The starting design is a nanobody directed at a bacterial acetyltransferase, and the modelling finds no reliable position for it on that target. Every structure and every effect on binding described here is a computed prediction, not a measurement.

Target sequence: MLVADRDGAIVGYVCYGPTPMTEGTYDLYWIASDPQVRGQGVGASLVSGMEGDLRRQKARIIRVETSATEAYGPTRGFYASMKYNEEARIRDFYKVGDDLIILTKRV

Starting nanobody: QVQLQESGGGLVQPGGSLRLSCIASGRTDSISAMGWFRQVPGKERTFVSGIRILSGKTYYVNSVKGRFTISRDRAKNTVYLQMNSLKPEDTAVYYCAAFIARDLALYWGQGTQVTVSS

A model of the two together, with the target as the first chain:
């Protein structure tokens, strides 16, 4: 896990770890920041820091699991801006009309 | 608008067990994941365990794998952390956290103290 610090206060987190039963695949569990600092690049800095750490660990694939619904639209947009791409989709996985989306970045 | 209430902390001997609970209220349909962080005085909060609400997928930091189990009761908007084989280094304040994807944000409970000592 990595944190973002602003003036001695923690304002964001990225949590990640190895994907079980794989060589070099890691899951990004979630990324979040304090709403008061949203739009200031904290999320991008956290993702970049995680990617640097995982490259040192010889990661090959970083994986993100998300939903296709409107509620997850901002999350999907953020990962697209960080060059994560849709690798797979299971239609109606959560319920009818709500797909599971797997995003990946190859490192 | 999201409110989290932890319970189940306490004092326990090494090798003992505790079960933490966290009940969510407010925007519960917007919660995509819940989990537990812990904090030792003078240090940063660190991730312990998490669960994605819809898929049930679980995550653990290596130091607690095999000892801690996170689970959820969707009907009660509650997550649990079963902590077994507790060690003195598990002593910390444990915080429940909820992730709301729409906000790209974590929301925190007030914390519950876990103390493991002889």
């Amino acid at each position: 896990m990595l944190v973002a610090d602003r003036d001695g206060a923690i304002v964001g987190y990225v949590c990640y770890g190895p994907t079980p039963m794989t060589e070099g695949t890691y899951d990004l569990y979630w990324i979040a920041s304090d709403p008061q600092v949203r739009g200031q690049g904290v999320g991008a800095s956290l993702v970049s820091g995680m990617e640097g750490d995982l490259r040192r660990q010889k990661a090959r694939i970083i994986r993100v699991e998300t939903s296709a619904t409107e509620a997850y639209g901002p999350t999907r947009g953020f990962y697209a801006s960080m060059k994560y791409n849709e690798e797979a989709r299971i239609r109606d996985f959560y319920k009818v009309g709500d797909d599971l989306i797997i995003l990946t970045k190859r490192v | 608008q999201v409110q989290l209430q932890e319970s189940g902390g306490g004092l326990v001997q090494p090798g003992g067990s505790l079960r933490l609970s966290c009940i969510a209220s407010g925007r519960t349909d917007s919660i995509s994941a819940m989990g537990w962080f812990r904090q030792v005085p003078g240090k940063e909060r660190t991730f312990v365990s998490g669960i994605r609400i819809l898929s049930g997928k679980t995550y653990y930091v290596n130091s607690v794998k095999g000892r801690f189990t996170i689970s959820r009761d969707r009907a009660k908007n509650t997550v649990y952390l079963q902590m077994n084989s507790l060690k003195p280094e598990d002593t910390a304040v444990y915080y429940c956290a909820a992730f709301i994807a729409r906000d790209l944000a974590l929301y925190w409970g007030q914390g519950t103290q876990v103390t493991v000592s002889s």

Residues are numbered sequentially along each chain, not by an antibody scheme, and all edits are in the binder.

The first variant, R102W in CDR3, is about level with the start by the score. The tryptophan lies against target G73 and P74, and its backbone hydrogen-bonds to target T75. These contacts bring no clear advantage, so R102 stays.

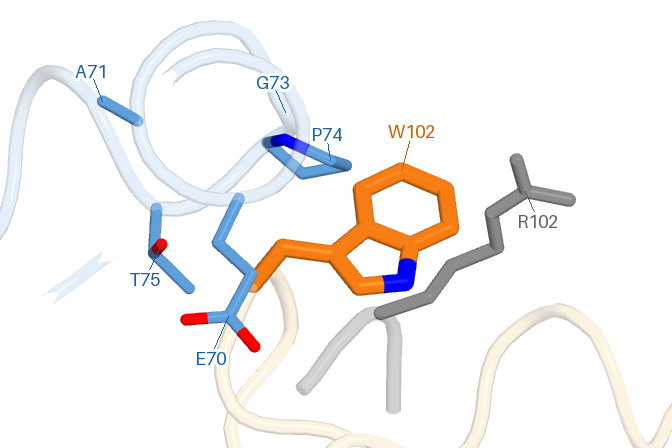
R102W beside target G73, P74 and T75, with the old side chain gray, the new one orange and target residues blue. Dashes in these pictures mark polar contacts in a single prediction; the discussion ignores those that don't recur across predictions.

L54V/D103E/L104A/A105G is inferior by the score and is dropped. It trims hydrophobic side chains in CDR2 and CDR3 and lengthens an acidic one. The binder's placement is uncertain both before and after, so contacts cannot explain the decline.

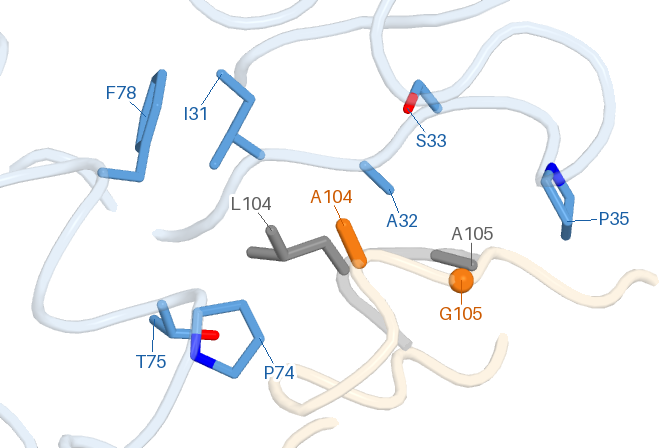
L104A and A105G with target I31, S33, P35, T75 and F78.

S55N/Y59L/A101S/L104S is also inferior to the start. CDR2 loses an aromatic ring, and CDR3 trades two nonpolar side chains for serines. Again no dependable pose emerges to show which change matters.

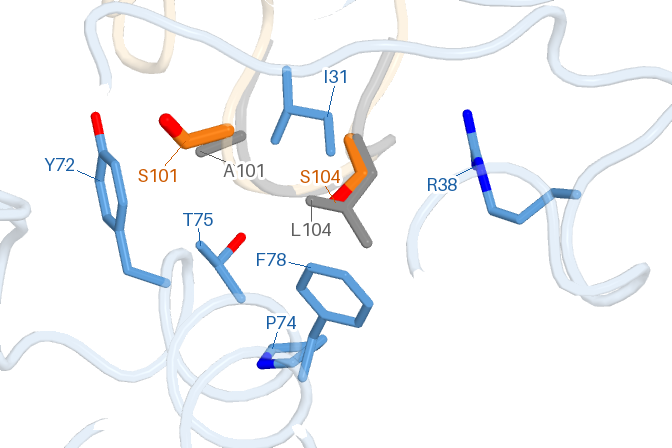
L104S and A101S with target I31, Y72, T75 and F78.

With S32N/A33Y/G35A/D103E, the score is again inferior. Three CDR1 residues grow, as does the acid in CDR3, but the nanobody still has no settled interface to interpret. The start remains the best design so far.

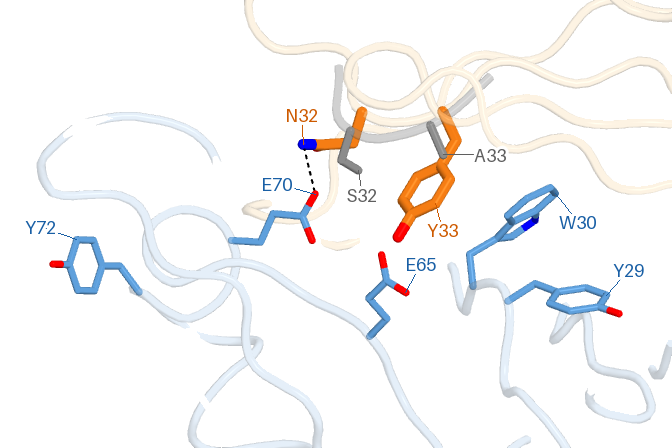
A33Y and S32N with target Y29, W30, E65 and E70.

F99A is superior by the score and becomes the best design so far. The nanobody now takes a defined position, with A99 of CDR3 resting on W30 in a target strand. The phenylalanine may have hindered seating in the starting loop, although there is no reliable earlier pose to confirm that.

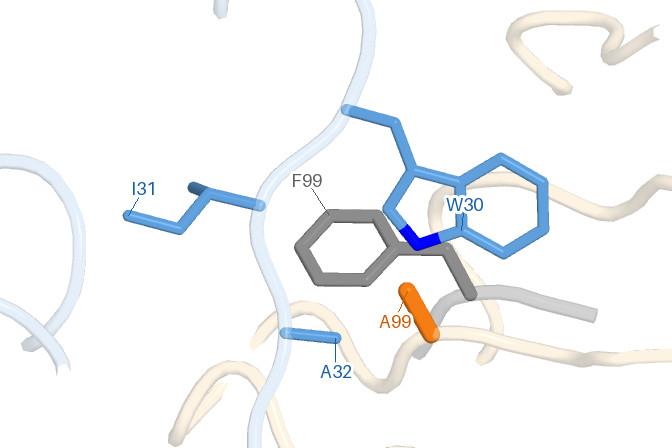
F99A with target W30, I31 and A32.

Adding A101V/A105V gives an inferior variant. Binder residue 101 keeps its backbone hydrogen bond to target T75 but leaves Y72, while V105 touches target R38 as well as P35. Binder L104 gains a hydrogen bond, but R52 and R102 lose theirs to the backbone of target E65 and A71. The branched valines may nudge CDR3 out of place, and neither is kept.

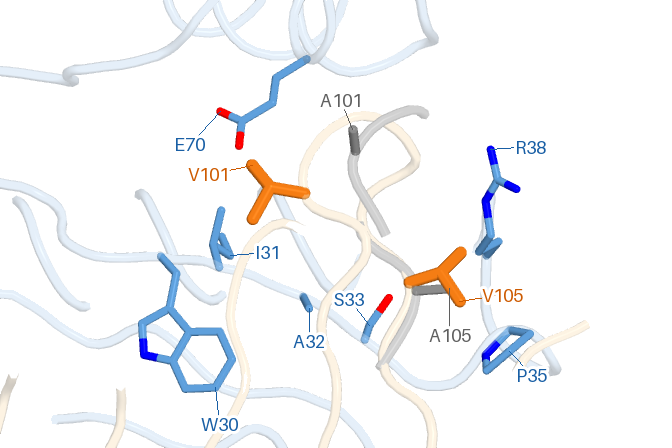
A101V and A105V with target W30, P35, R38 and E70.

K57E/Y59I, in CDR2, likewise scores as inferior to the F99A design. Binder K57 forms salt bridges with target D27 and E65, despite lying near target R63. Glutamate gives up both and puts a negative charge beside D27. That repulsion is a plausible cause, but the effect of I59, which keeps contact with target Y29 and adds C15, cannot be separated from it.

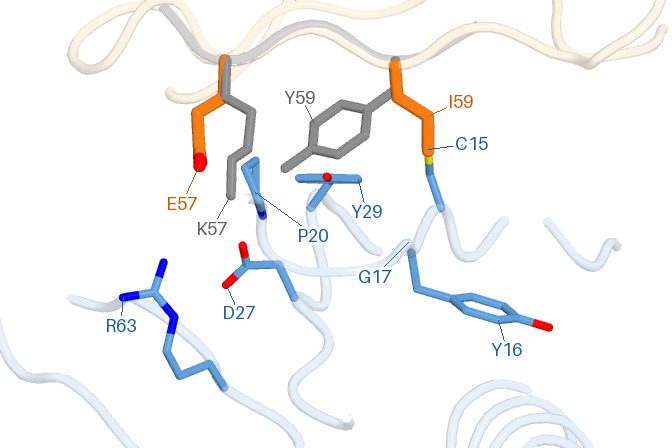
K57E and Y59I with target C15, D27, Y29 and R63, the old binder laid onto the new pose.

L54R/K57S/A99Y/A101Q is far superior by the score, and all four edits are carried forward. Where L54 lay against target Y72 and Y94, R54 keeps Y94, hydrogen-bonds to S67 and forms salt bridges with E70 and D98. Binder S57 replaces the lysine's salt bridges with a hydrogen bond to target E65 and removes the like charge near R63.

In CDR3, Y99 covers target W30 and I31 and hydrogen-bonds to the I31 backbone, so a large ring can fit here after all. Binder Q101 hydrogen-bonds to target T66 and the E65 backbone. A closer match to this polar, acidic surface probably helps, though no single edit can take the credit.

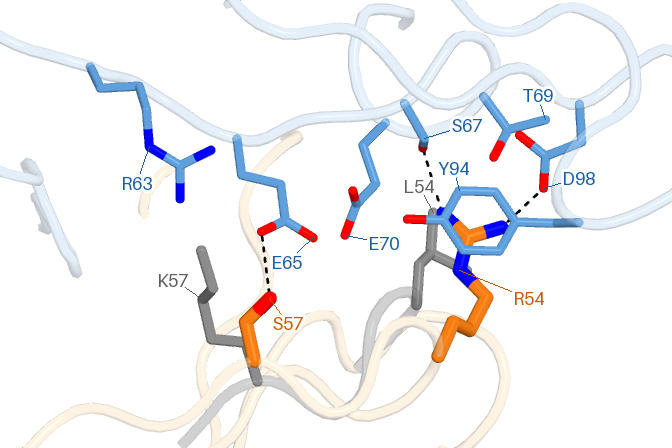
L54R and K57S with target E65, S67, E70, Y94 and D98.

L104E proves far inferior to this new best design. The leucine rests on target T75, whereas the glutamate leaves it for a salt bridge with target R38, keeping the backbone hydrogen bond to S33. Elsewhere, binder R54 loses its links to target S67 and E70. A new charge pair apparently cannot make up for the lost packing and the disturbance in CDR2.

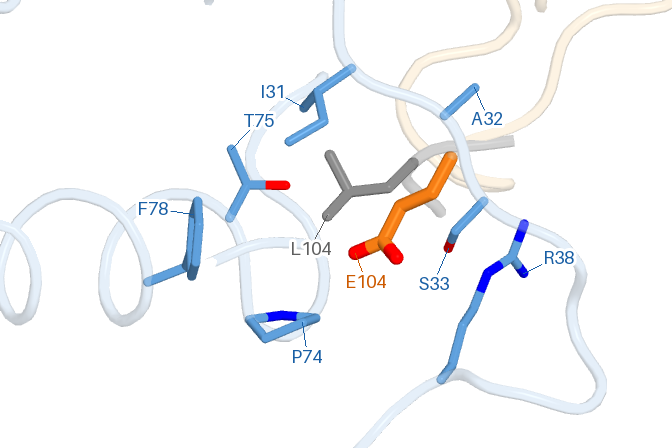
L104E with target S33, R38, T75 and F78.

G35L/Y59M/Y99I/Q101K is also far inferior by the score. Binder L35, M59 and I99 all touch target W30, but the hydrogen bonds made by Y99 and Q101 disappear. The pose shifts, and binder S32 loses its hydrogen bond to target E70. Extra nonpolar contact around W30 seems a poor exchange for these directional interactions.

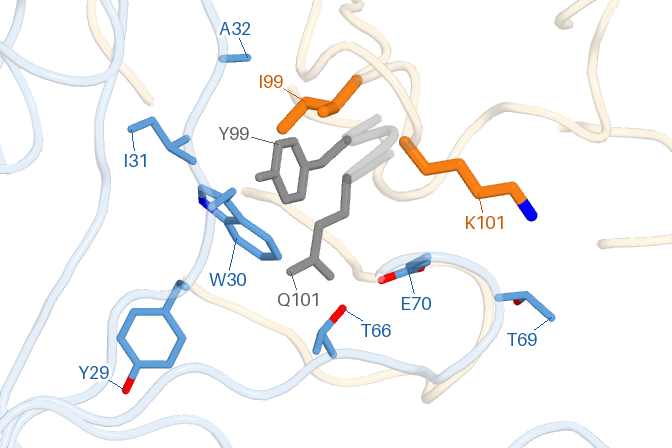
Y99I and Q101K with target W30, I31, A32, T66 and E70.

L104F/L106D is superior by the score and becomes the best design so far. Binder F104 retains the contacts with target T75 and S33, extends its ring to I31 and F78, and adds a hydrogen bond from its backbone to R38. Binder D106 gives up the leucine's contact with target W30 but stays against Y13 and A32, now hydrogen-bonding to Y13. Fuller packing between target strand and helix may contribute, as may the new polar contacts.

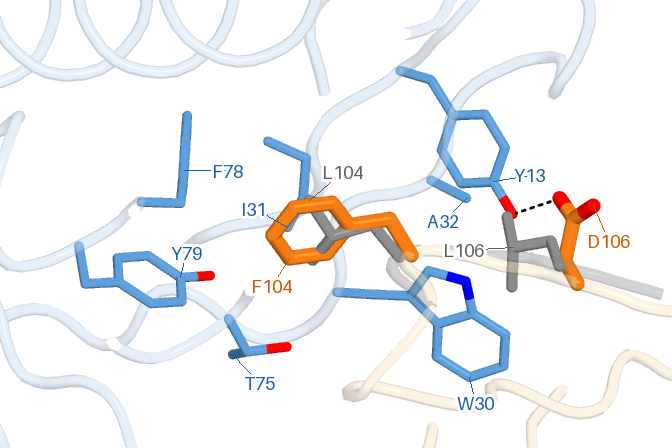
L104F and L106D with target Y13, I31, A32, T75 and F78.

R102S leaves the score essentially unchanged and is not adopted. Serine loses the arginine's contact with target Y72 but still touches E70 and keeps the backbone hydrogen bond to T75. Together with the earlier tryptophan, this suggests that the backbone matters more here than the side chain.

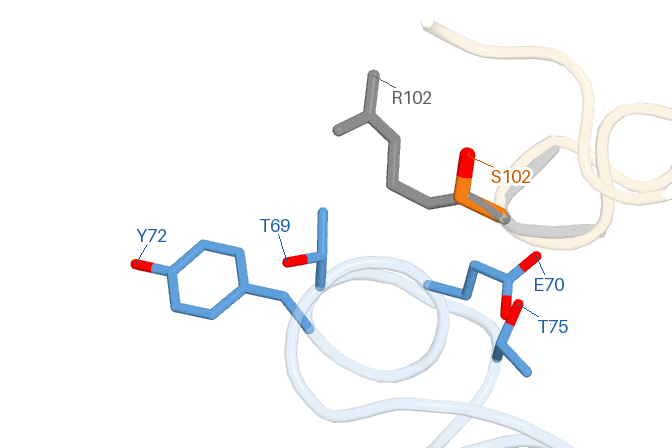
R102S with target E70, Y72 and T75.

The variant R52N/R54H/Y59L/A98Q is far inferior, and it can no longer be placed reliably on the target. It removes the arginines that pair with target E70 and D98 and the tyrosine lying on target D27 and Y29. It also enlarges A98, which only grazes target W30. Lost charge pairing is a likely factor, but four simultaneous edits leave the cause open.

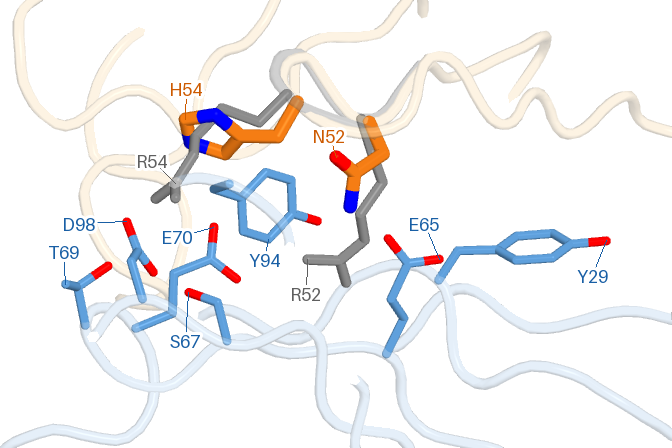
R54H and R52N with target E65, E70, Y94 and D98, the variant laid onto the earlier design's pose.

S55Y/S57T/R102M/A105P is far inferior too, with no trustworthy pose. In the best design so far, both serines hydrogen-bond to target E65, and larger residues may not fit there. Proline could also constrain CDR3 at position 105, where alanine just brushes target A32 and R38. Position 102 has tolerated other edits, making it a less likely cause.

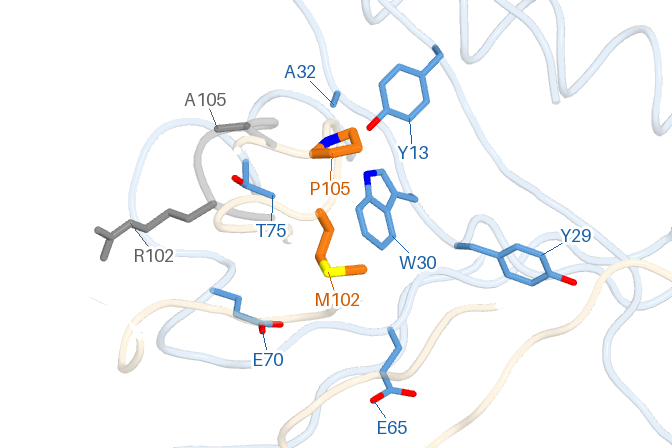
R102M and A105P with target A32, E70 and T75, the variant laid onto the earlier design's pose.

By the score, S32T/S55I/Y59Q/F104Y is far inferior. Binder T32 and I55 lack the serines' hydrogen bonds to target E70 and E65, and Q59 loses contact with target D27. Binder Y104 still touches target I31 but no longer T75 or F78, perhaps because its hydroxyl suits that spot poorly. The backbone hydrogen bonds from binder Q101 and R102 to target T75 also go, so the damage spans all three loops.

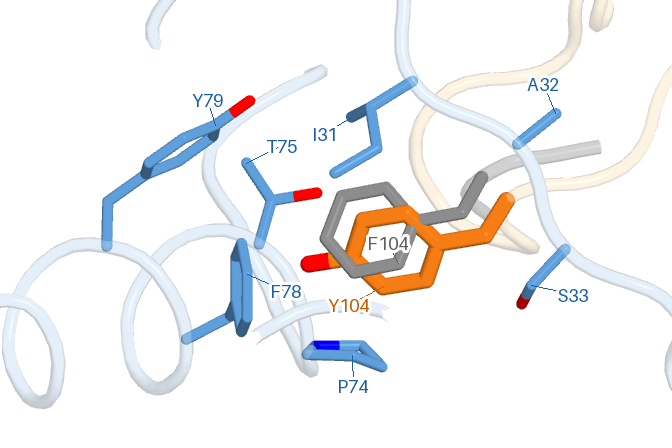
F104Y with target I31, S33, T75 and F78.

A33Q/R52F comes out inferior. Binder Q33 stays on target W30 and adds a hydrogen bond to the Y29 backbone. Binder F52 still lies against target E65, but cannot make the arginine's salt bridge to E70 or its hydrogen bonds to the Y29 and E65 backbone. Binder S32 also lets go of E70. These polar losses seem to outweigh some new packing in CDR3.

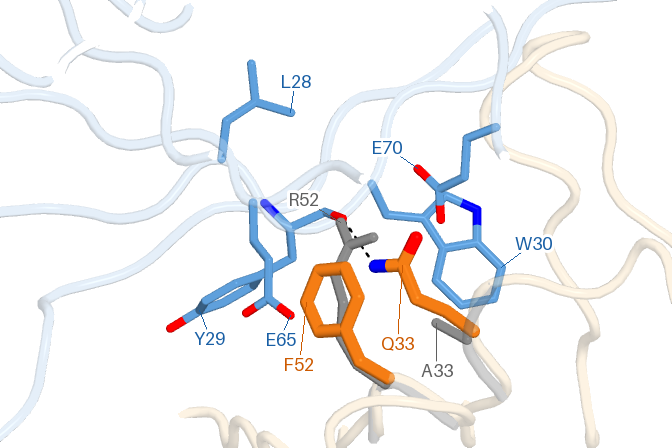
R52F and A33Q with target Y29, W30, E65 and E70.

R54Q alone is inferior to the best design so far. Glutamine preserves the contact with target Y94 but loses the salt bridge to D98 and the hydrogen bond that the arginine now makes to T69. Binder S32, S57 and Q101 lose hydrogen bonds as well. This isolated edit suggests that the long, positive side chain both engages the acidic patch and steadies the contacts around it.

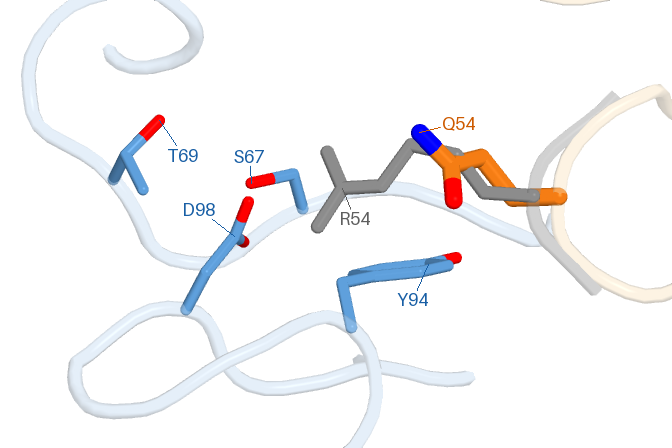
R54Q with target S67, T69, Y94 and D98.

A97Y is inferior by the score and is set aside. Alanine and tyrosine both touch target W30, but with the larger residue, binder F37 loses contact with W30 while F47 and Y59 gain it. Crowding may rearrange this cluster, although the contacts do not clearly explain the result.

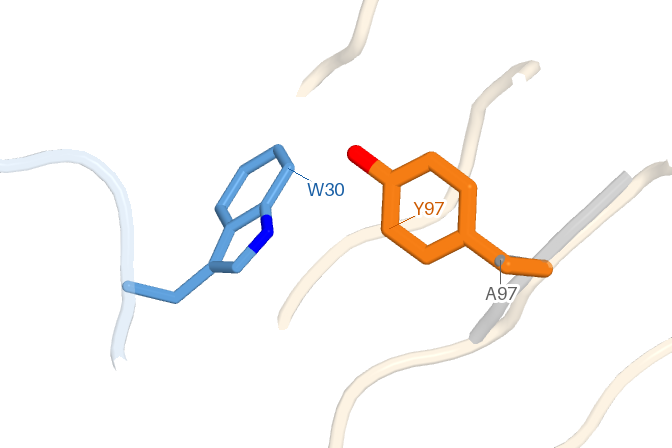
A97Y with target W30.

The best design overall is the L104F/L106D variant, which carries L54R/K57S/F99Y/A101Q/L104F/L106D relative to the start. It is far superior to the start by the score, and its interface is predicted with confidence.

Final nanobody: QVQLQESGGGLVQPGGSLRLSCIASGRTDSISAMGWFRQVPGKERTFVSGIRIRSGSTYYVNSVKGRFTISRDRAKNTVYLQMNSLKPEDTAVYYCAAYIQRDFADYWGQGTQVTVSS

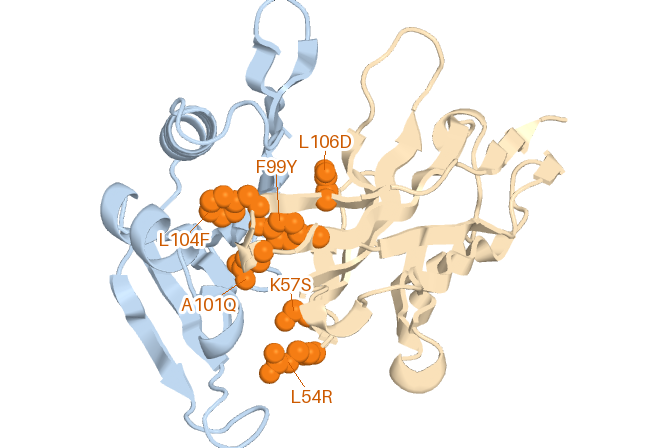
The whole final complex, with the target pale blue, the binder pale orange and side chains that differ from the start as orange spheres.

Against this target, the predictions favor a binder that combines aromatic packing on the strands with polar contacts to the neighbouring acids. In CDR3, that means Y99 over target W30 and I31, with a hydrogen bond to the I31 backbone, and a nonpolar ring at 104 against target I31, T75 and F78. Binder Q101 and D106 supply hydrogen bonds to target T66 and Y13, though neither was tested alone. Binder Y59 and framework residues F37, F47 and W108 extend the packing across target Y13, C15, Y29 and W30.

On the acidic side, the predictions favor arginines at binder positions 52 and 54, paired with target E70 and D98. They also favor small hydrogen-bonding serines at 32, 55 and 57, facing target E70 and E65. Binder position 97 fares better as alanine than as tyrosine, while 102 tolerates quite different side chains. The changes to avoid, as modelled, are an acid at 57 or 104, the loss of either CDR2 arginine, and added bulk that costs existing hydrogen bonds.